# Side-chain changes at the interface of a minibinder with NosL

The starting design is an 86-residue minibinder with two helices, and it lies with its second helix against NosL, a copper chaperone from Pseudomonadota. All structures and outcomes here are computed rather than measured, and real binding may differ.

Target sequence: MRRALVAAALLSAFLLANCKKEQDAPPPAPYALTSEAIGRYCGMNVLEHPGPKGQIILDAQVPEPIWFSSARDALAFTMLPEEPKDIAAIYVSDMSKAPSWEKPGENNWIDARKAFYVIGSSLRGGMGAEEAVPFSTEEGARQFSTENGGRVVSFGQVPQDYVLGAGGVEPTTTSPIDAEEKVEGRDHG

Starting design: MSRLTEEEIVEMYMLAEELERRAKEIERLRREKKEIKRRLKELAGGDSEERRELKRRLKEVEIKMYNESWAEILAKARYVQLLRKQ

Co-folded model of the target and the binder:
Amino acid sequence: MRRALVAAALLSAFLLANCKKEQDAPPPAPYALTSEAIGRYCGMNVLEHPGPKGQIILDAQVPEPIWFSSARDALAFTMLPEEPKDIAAIYVSDMSKAPSWEKPGENNWIDARKAFYVIGSSLRGGMGAEEAVPFSTEEGARQFSTENGGRVVSFGQVPQDYVLGAGGVEPTTTSPIDAEEKVEGRDHG
Amino acid sequence: MSRLTEEEIVEMYMLAEELERRAKEIERLRREKKEIKRRLKELAGGDSEERRELKRRLKEVEIKMYNESWAEILAKARYVQLLRKQ
Repeated sequence: MRRALVAAALLSAFLLANCKKEQDAPPPAPYALTSEAIGRYCGMNVLEHPGPKGQIILDAQVPEPIWFSSARDALAFTMLPEEPKDIAAIYVSDMSKAPSWEKPGENNWIDARKAFYVIGSSLRGGMGAEEAVPFSTEEGARQFSTENGGRVVSFGQVPQDYVLGAGGVEPTTTSPIDAEEKVEGRDHG
Repeated sequence: MSRLTEEEIVEMYMLAEELERRAKEIERLRREKKEIKRRLKELAGGDSEERRELKRRLKEVEIKMYNESWAEILAKARYVQLLRKQ
């Protein structure tokens, strides 16, 4: 009788404390760029080309980020239906703090979801594609836009067709996301 | 019975051919990039017209590789979409 009541009380208290702590846990910290970082979509060393970089951490327990040669490529990861959607963190270079366009900094990261982006500017990513140039402040983004053209948007305002259609062969008119949704709605088996 | 239209079935075959073609081109470009980098290393310490031309070619090859990789990603996304509808 007494052992069952004590066990139940301890279990309840433990579960409540653990759930609350895990819900409040901060996202994993970003990793420094290394000379071995290979870009997810370009398949090349991200340091061989200038411009902002990106990293995605899928699981805080796995010490290997997914690297991106540009901020645009990191944003594309969030838009492509084949990519994992449950990510622990996404970071991009803070171009308000970068020493230069050629050298974005090895530890110069901001949360991509909280950054301001300049789209449609004259500066190209390291692979020659249009960029979504990230900044930690709206003021930094507006100063860049004044100097280089483009417009300032938040993370949620970066257009999908700007990211997936920029710098190359035009994508198909039907987005993979729309196709995924239609397929799921029809495959009720 | 497949839920694909005849046009969608044709599209799947065209995408499969495109995916194979783009993978081969990406590999060809990767080999060309490697050769250009090797030759540039051999010419290190000189500021010759050959070095400038090779650097220009390297940039062209890298841009082509990126464009081919993106087209492959989009073609694969469409191919998977049609597979799931089938």

The binder's Y66 packs against the target's C42, D73 and M127 and forms hydrogen bonds with its R72 and D73. One turn along, W70 rests on the target's Y41, A76 and L164, while the binder's A71 meets V169 and its I73 meets Y41 and L80. The binder's E62 lies against the target's M44, close to the like charge of E48. Every change below is made in the binder.

## The edge around M44 and E48

With K33R, in the first helix, predicted binding is much stronger than for the starting design. The lysine only grazes the target's M44, whereas the arginine packs against it and forms a salt bridge with the target's E48. Arginine's longer reach and broad, flat charged group probably let it serve both partners. The binder also shifts, bringing its V80 against the target's E82 and its R84 into a hydrogen bond with the backbone of P81. This mutant becomes the best design so far.

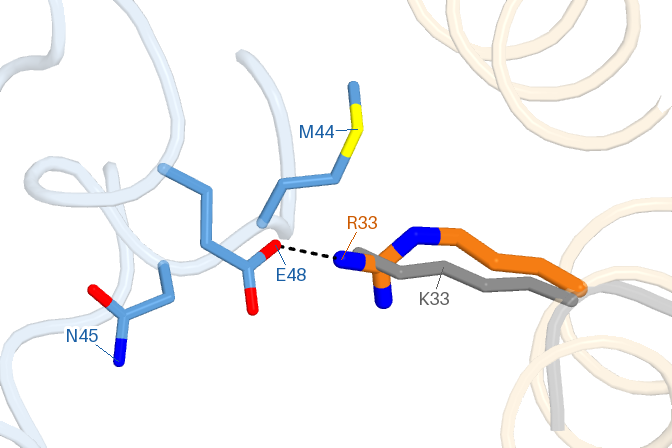
K33R near the target's M44, N45 and E48, with the old binder laid onto the new pose; in the close-ups the old side chain is gray, the new one orange and the target's residues blue. Each close-up shows one of several predicted models, with close polar atoms joined by dashes; a bond that most other predictions lack is treated as absent in the text.

The K59E/E62M mutant underperforms the best design so far by a wide margin in silico, and is set aside. Position 59, in the second helix, has no lasting contact with the target as either residue. Methionine at 62 keeps the packing on M44 and removes a negative charge from beside E48, which looks favorable on paper. The contacts do not explain the loss, and either change could be responsible.

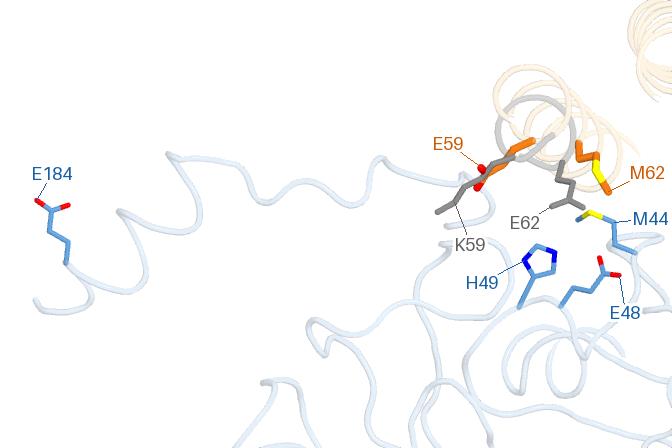
K59E/E62M, shown with the target's M44, E48, H49 and E184.

## The second helix and its surroundings

N67F leaves predicted binding about the same and is not kept. The asparagine has no steady partner, while the phenylalanine lies on the target's G128, A129 and V169. The binder repositions, and its W70 gains packing and a hydrogen bond with the target's D73, but the R33 salt bridge and the R84 hydrogen bond disappear. Gains and losses may simply cancel.

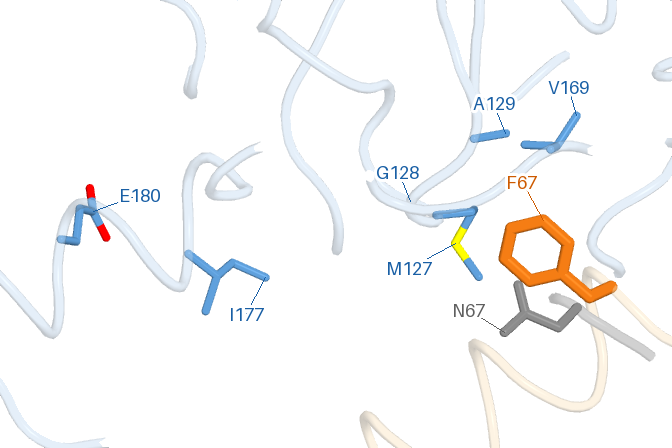
N67F among the target's M127, G128, A129 and V169.

Y66N/R84F performs much like the best design so far in silico, and is not adopted. Asparagine at 66 still touches the target's M127, but gives up the tyrosine's contacts with C42, R72 and D73 and bonds to the backbone of G167 instead. Phenylalanine at 84 cannot donate the arginine's hydrogen bond and only brushes P81. The pose moves, and W70 leaves the target's L164. The tyrosine's polar network thus appears replaceable, at least in this pairing.

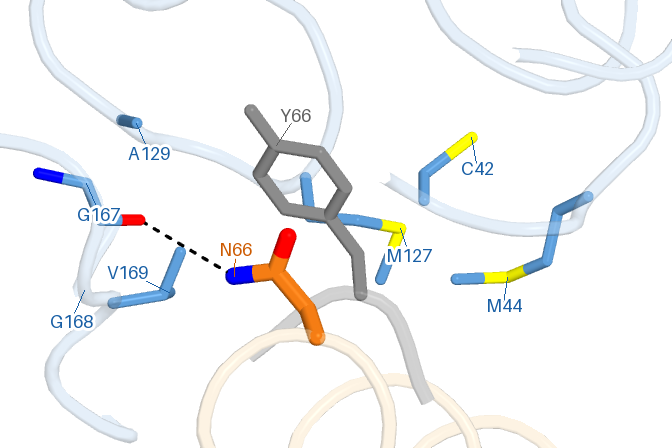
Y66N, with the target's C42, M127, G167 and neighboring residues.

For K24E/Y79F, no clear effect on binding is expected, and neither change is retained. Position 24 in the first helix and position 79 in the second make no consistent target contact before or after. Elsewhere, the binder's N67 settles on the target's G168 and its V80 on P81, without evident benefit.

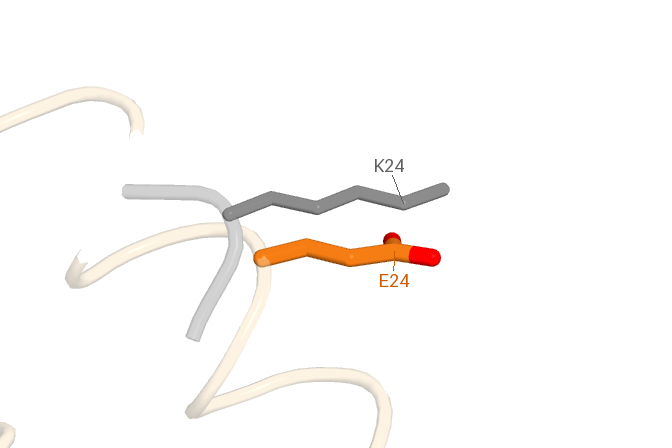
K24E, with no target residue close enough to be drawn.

Predicted binding is far weaker with E62R/V80E, which is discarded. Beforehand, E62 packs on the target's M44 and V80 on its E82; afterwards the binder has no reliable placement, so new contacts cannot be read. A glutamate at 80 might be repelled by E82, and an arginine at 62 might disturb the nearby R33, but this mutant cannot separate the two possibilities.

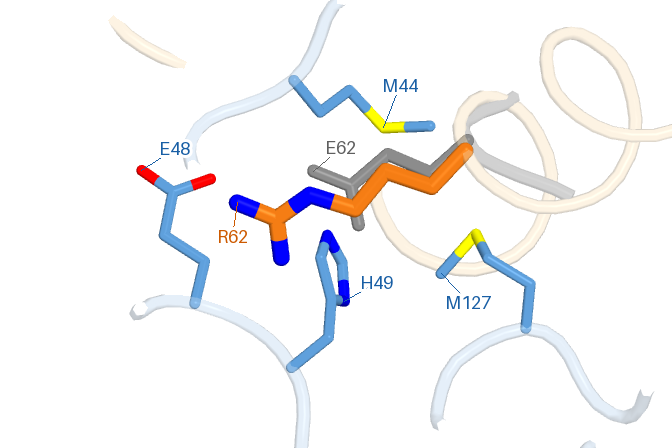
E62R near the target's M44, E48, H49 and M127, with the mutant laid onto the earlier design's pose.

M65Q/Q86A outperforms the best design so far in silico and takes its place, with R33 retained. Glutamine at 65 preserves the methionine's packing on the target's M44, and its amide adds a hydrogen bond to the backbone of C42. A side chain of similar length with a polar tip plausibly suits this loop, which offers both a nonpolar surface and accessible backbone. Position 86, at the C terminus, has no steady contact in either form, and W70 loses its packing on the target's R72. Q65 is the likelier source of the gain, though it is not tested alone.

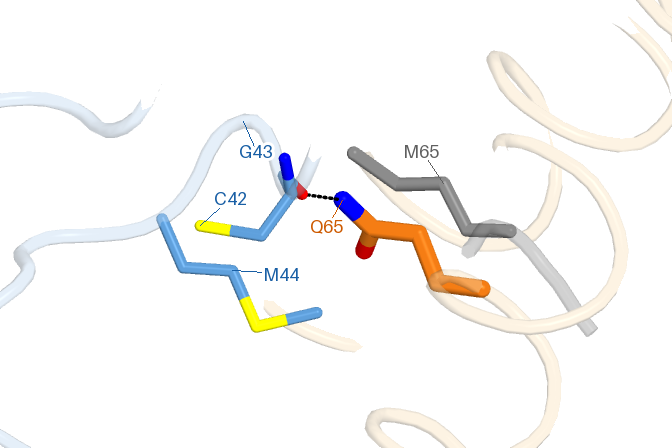
M65Q beside the target's C42, G43 and M44.

## Position 33 and the flanks of the interface

R33E/E68A is expected to hurt binding and is not carried forward. Glutamate at 33 scarcely reaches the target's M44 and cannot pair with E48, whose charge it shares. Position 68 holds no regular contact as glutamate or alanine. The binder shifts and W70 gains a hydrogen bond to the target's D73, which apparently does not make up for losing the arginine.

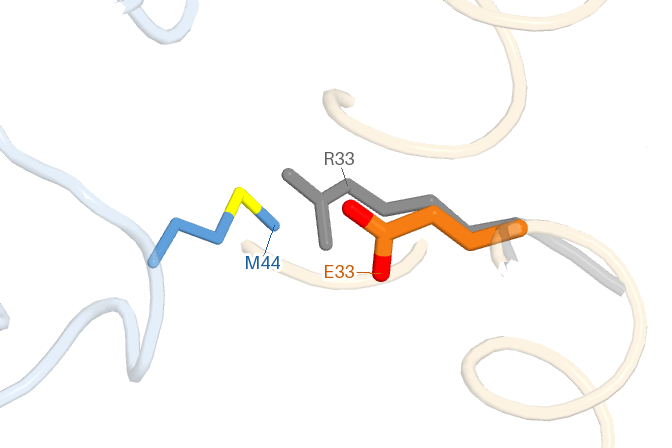
R33E near the target's M44, with the old binder laid onto the new pose.

The R33I/E62R mutant underperforms severely in silico and is also dropped. The short, branched isoleucine loses both M44 and E48 on the target. In a shifted pose, arginine at 62 no longer packs on M44 and forms a salt bridge with the target's E180 instead. Two contacts with M44 vanish together, and an ion pair elsewhere seems a poor substitute.

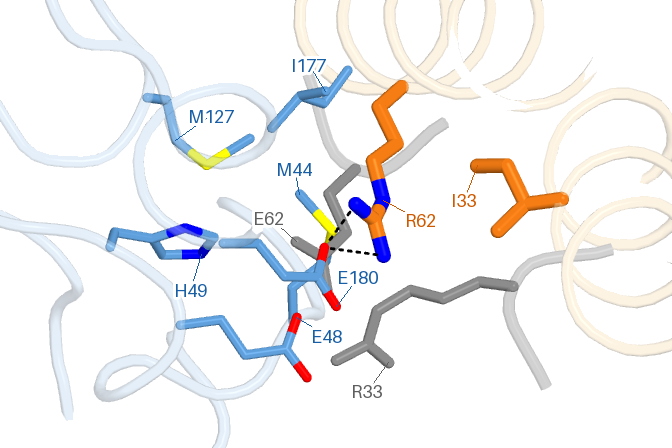
R33I/E62R, shown with the target's M44, E48, H49 and E180.

N67F/A77M brings no appreciable change in predicted binding, so the best design so far stands. N67, which by now touches the target's V169, gives way to a ring that spreads over G128, A129, V169, E170 and P171. Methionine at 77 packs on the target's P81, as alanine does. As the pose adjusts, the binder's E60 meets I177, E62 bonds to H49 and W70 bonds to D73, while R84 loses its bond to P81. In both mutants carrying F67, a broader footprint yields no net gain.

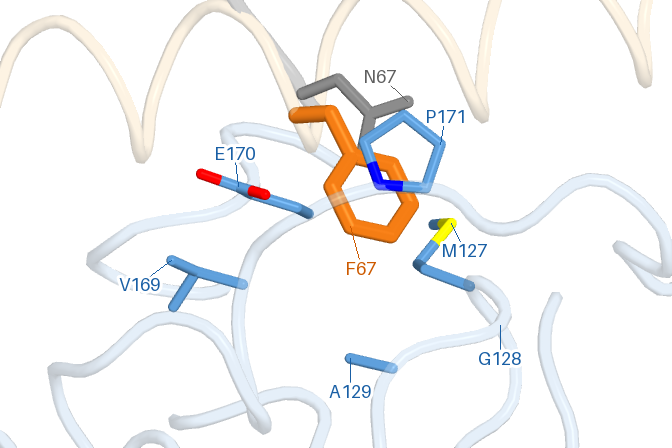
N67F against the target's G128, A129 and V169 to P171, with the old binder laid onto the new pose.

With R33W, predicted binding is weaker, and the arginine stays. Tryptophan still packs on the target's M44 but has no charge to offer E48, and W70 regains contact with the target's R72. Because this is a single change that keeps the packing and removes the salt bridge, it is the clearest sign that bulk alone is insufficient at 33.

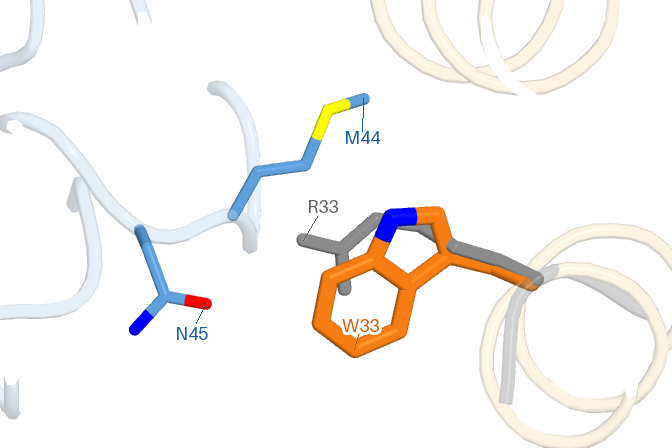
R33W beside the target's M44 and N45, with the old binder laid onto the new pose.

## From the L164 patch to the acidic margins

E68L/L74Y is expected to hurt binding greatly and is rejected. Leucine at 68 makes only a glancing contact with the target's I177, where glutamate has none. Tyrosine at 74 keeps the leucine's contact with the target's L164 and extends to G165. The binder moves, and W70 comes to rest on the target's D73. The larger ring may crowd this spot, but the contacts give no clear cause and either change may contribute.

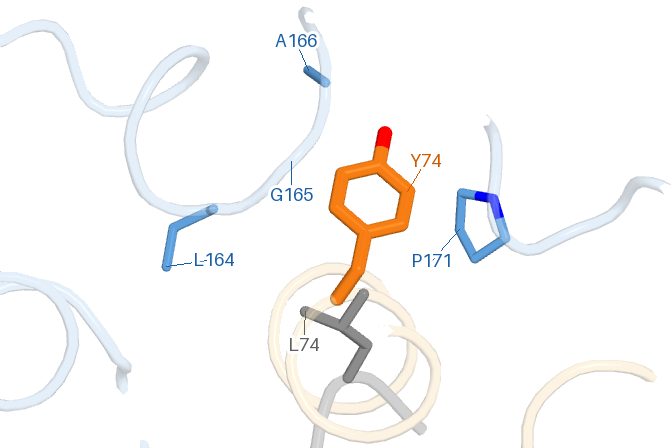
L74Y next to the target's L164, G165, A166 and P171.

R22K is essentially neutral in silico and is not taken up. It preserves the positive charge at a first-helix position that does not steadily engage the target in either form. W70 again picks up the target's R72, a contact that comes and goes without tracking the outcomes.

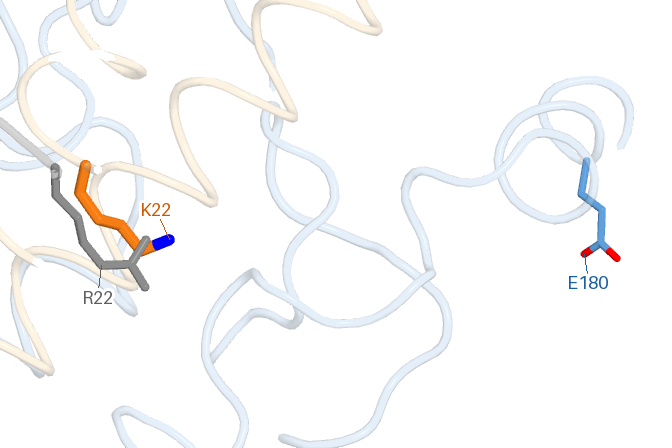
R22K, with the target's E180 nearby.

Predicted binding is little altered by I63S/W70F, and the pair is left out. Isoleucine at 63 only skims the target's M127 and V169, whereas serine forms a hydrogen bond with the backbone of M127. Phenylalanine at 70 keeps the tryptophan's contacts with Y41, A76 and L164, trading G167 for R72, and the binder's R84 loses its bond to P81. The largely nonpolar patch seems to accept a smaller aromatic ring, at least alongside S63.

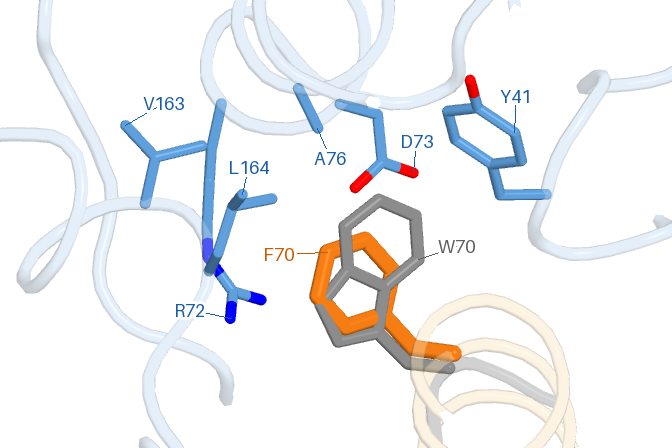
W70F among the target's Y41, R72, A76 and L164, with the old binder laid onto the new pose.

E62K/S69N underperforms the best design so far in silico and is not kept. Lysine at 62 retains the packing on the target's M44 and replaces the like-charge approach to E48 with a salt bridge. Asparagine at 69 bonds to the backbone of the target's Y41 and C42, where serine makes only faint contact with Y41. However, R33 loses its own salt bridge to E48, so the lysine may merely displace a more useful partner.

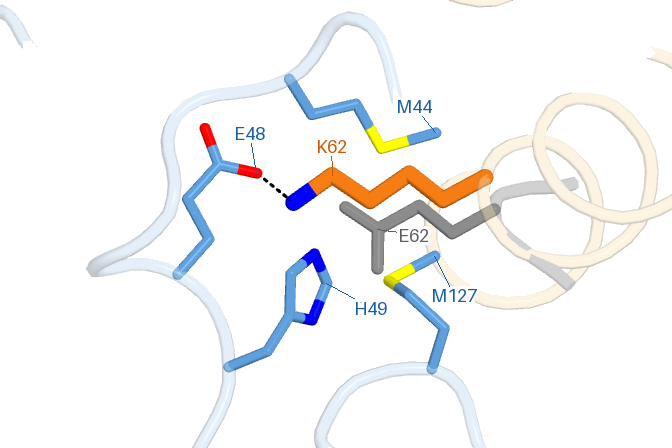
E62K, shown with the target's M44, E48, H49 and M127.

M1G/K76Y is expected to help binding, and both changes are kept. The N-terminal residue has no stable target contact before or after. Lysine at 76, despite its complementary charge, hardly reaches the target's E82, while tyrosine packs against it. The ring may give the glutamate side chain a broader surface to lie on, although its effect is not isolated from M1G.

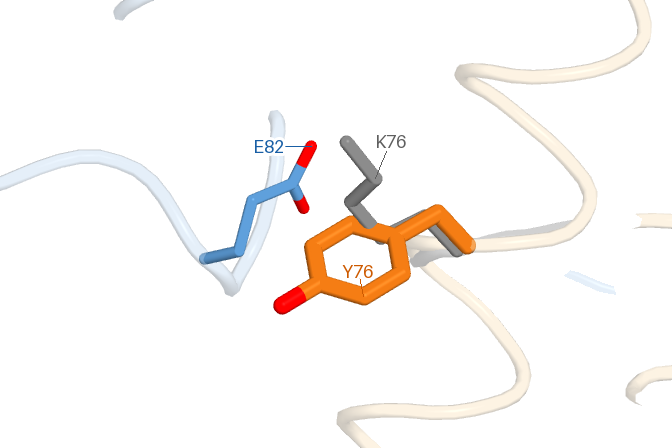
K76Y beside the target's E82.

## What the target favors in a binder

The best design overall is M1G/K33R/M65Q/K76Y/Q86A. Its interface is modelled with confidence, and its predicted binding is much stronger than that of the starting design.

Final design: GSRLTEEEIVEMYMLAEELERRAKEIERLRRERKEIKRRLKELAGGDSEERRELKRRLKEVEIKQYNESWAEILAYARYVQLLRKA

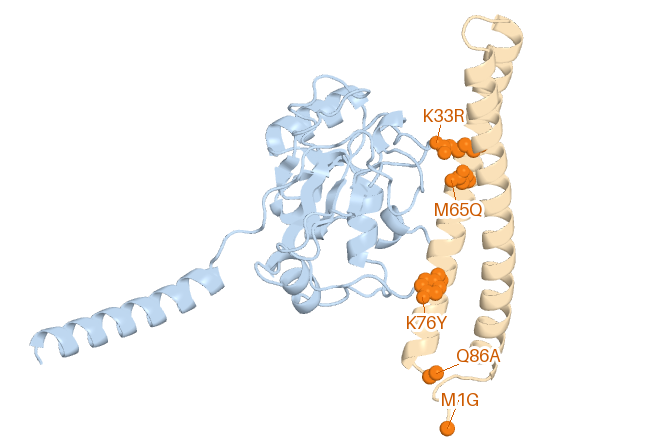
The whole final complex, with the target pale blue, the binder pale orange and the side chains that differ from the start as orange spheres.

The predictions most clearly favor arginine at binder position 33, where it both packs on the target's M44 and pairs with E48; the binder's K37 also pairs with E48 in the final model. Glutamine at 65 is favored beside M44, although its hydrogen bond to C42 is not seen in the final model. Glutamate at 62 is best retained despite its proximity to E48: every mutant replacing it fares worse, though each carries a second change.

In the center, the models place aromatic side chains at binder positions 66 and 70 and aliphatic ones at 73 and 74, covering the target's Y41, C42, A76, L80, M127 and L164. Mutants containing N66 or F70 hold level, so there is some latitude here. Further along, the predictions favor tyrosine at 76 and valine at 80 against the target's E82. The binder's A77, Q81 and R84 meet the target's P81, A77 and Q81 also reach V169, and R78 and Q81 make polar contacts with E170.

The predictions argue against removing the positive charge at 33 or introducing one at 62. With less certainty, since they come from double mutants, they disfavor an acid at 80 and the pairing of leucine at 68 with tyrosine at 74. Added bulk at 67 brings no expected advantage, and new contacts are best judged together with the ones they displace.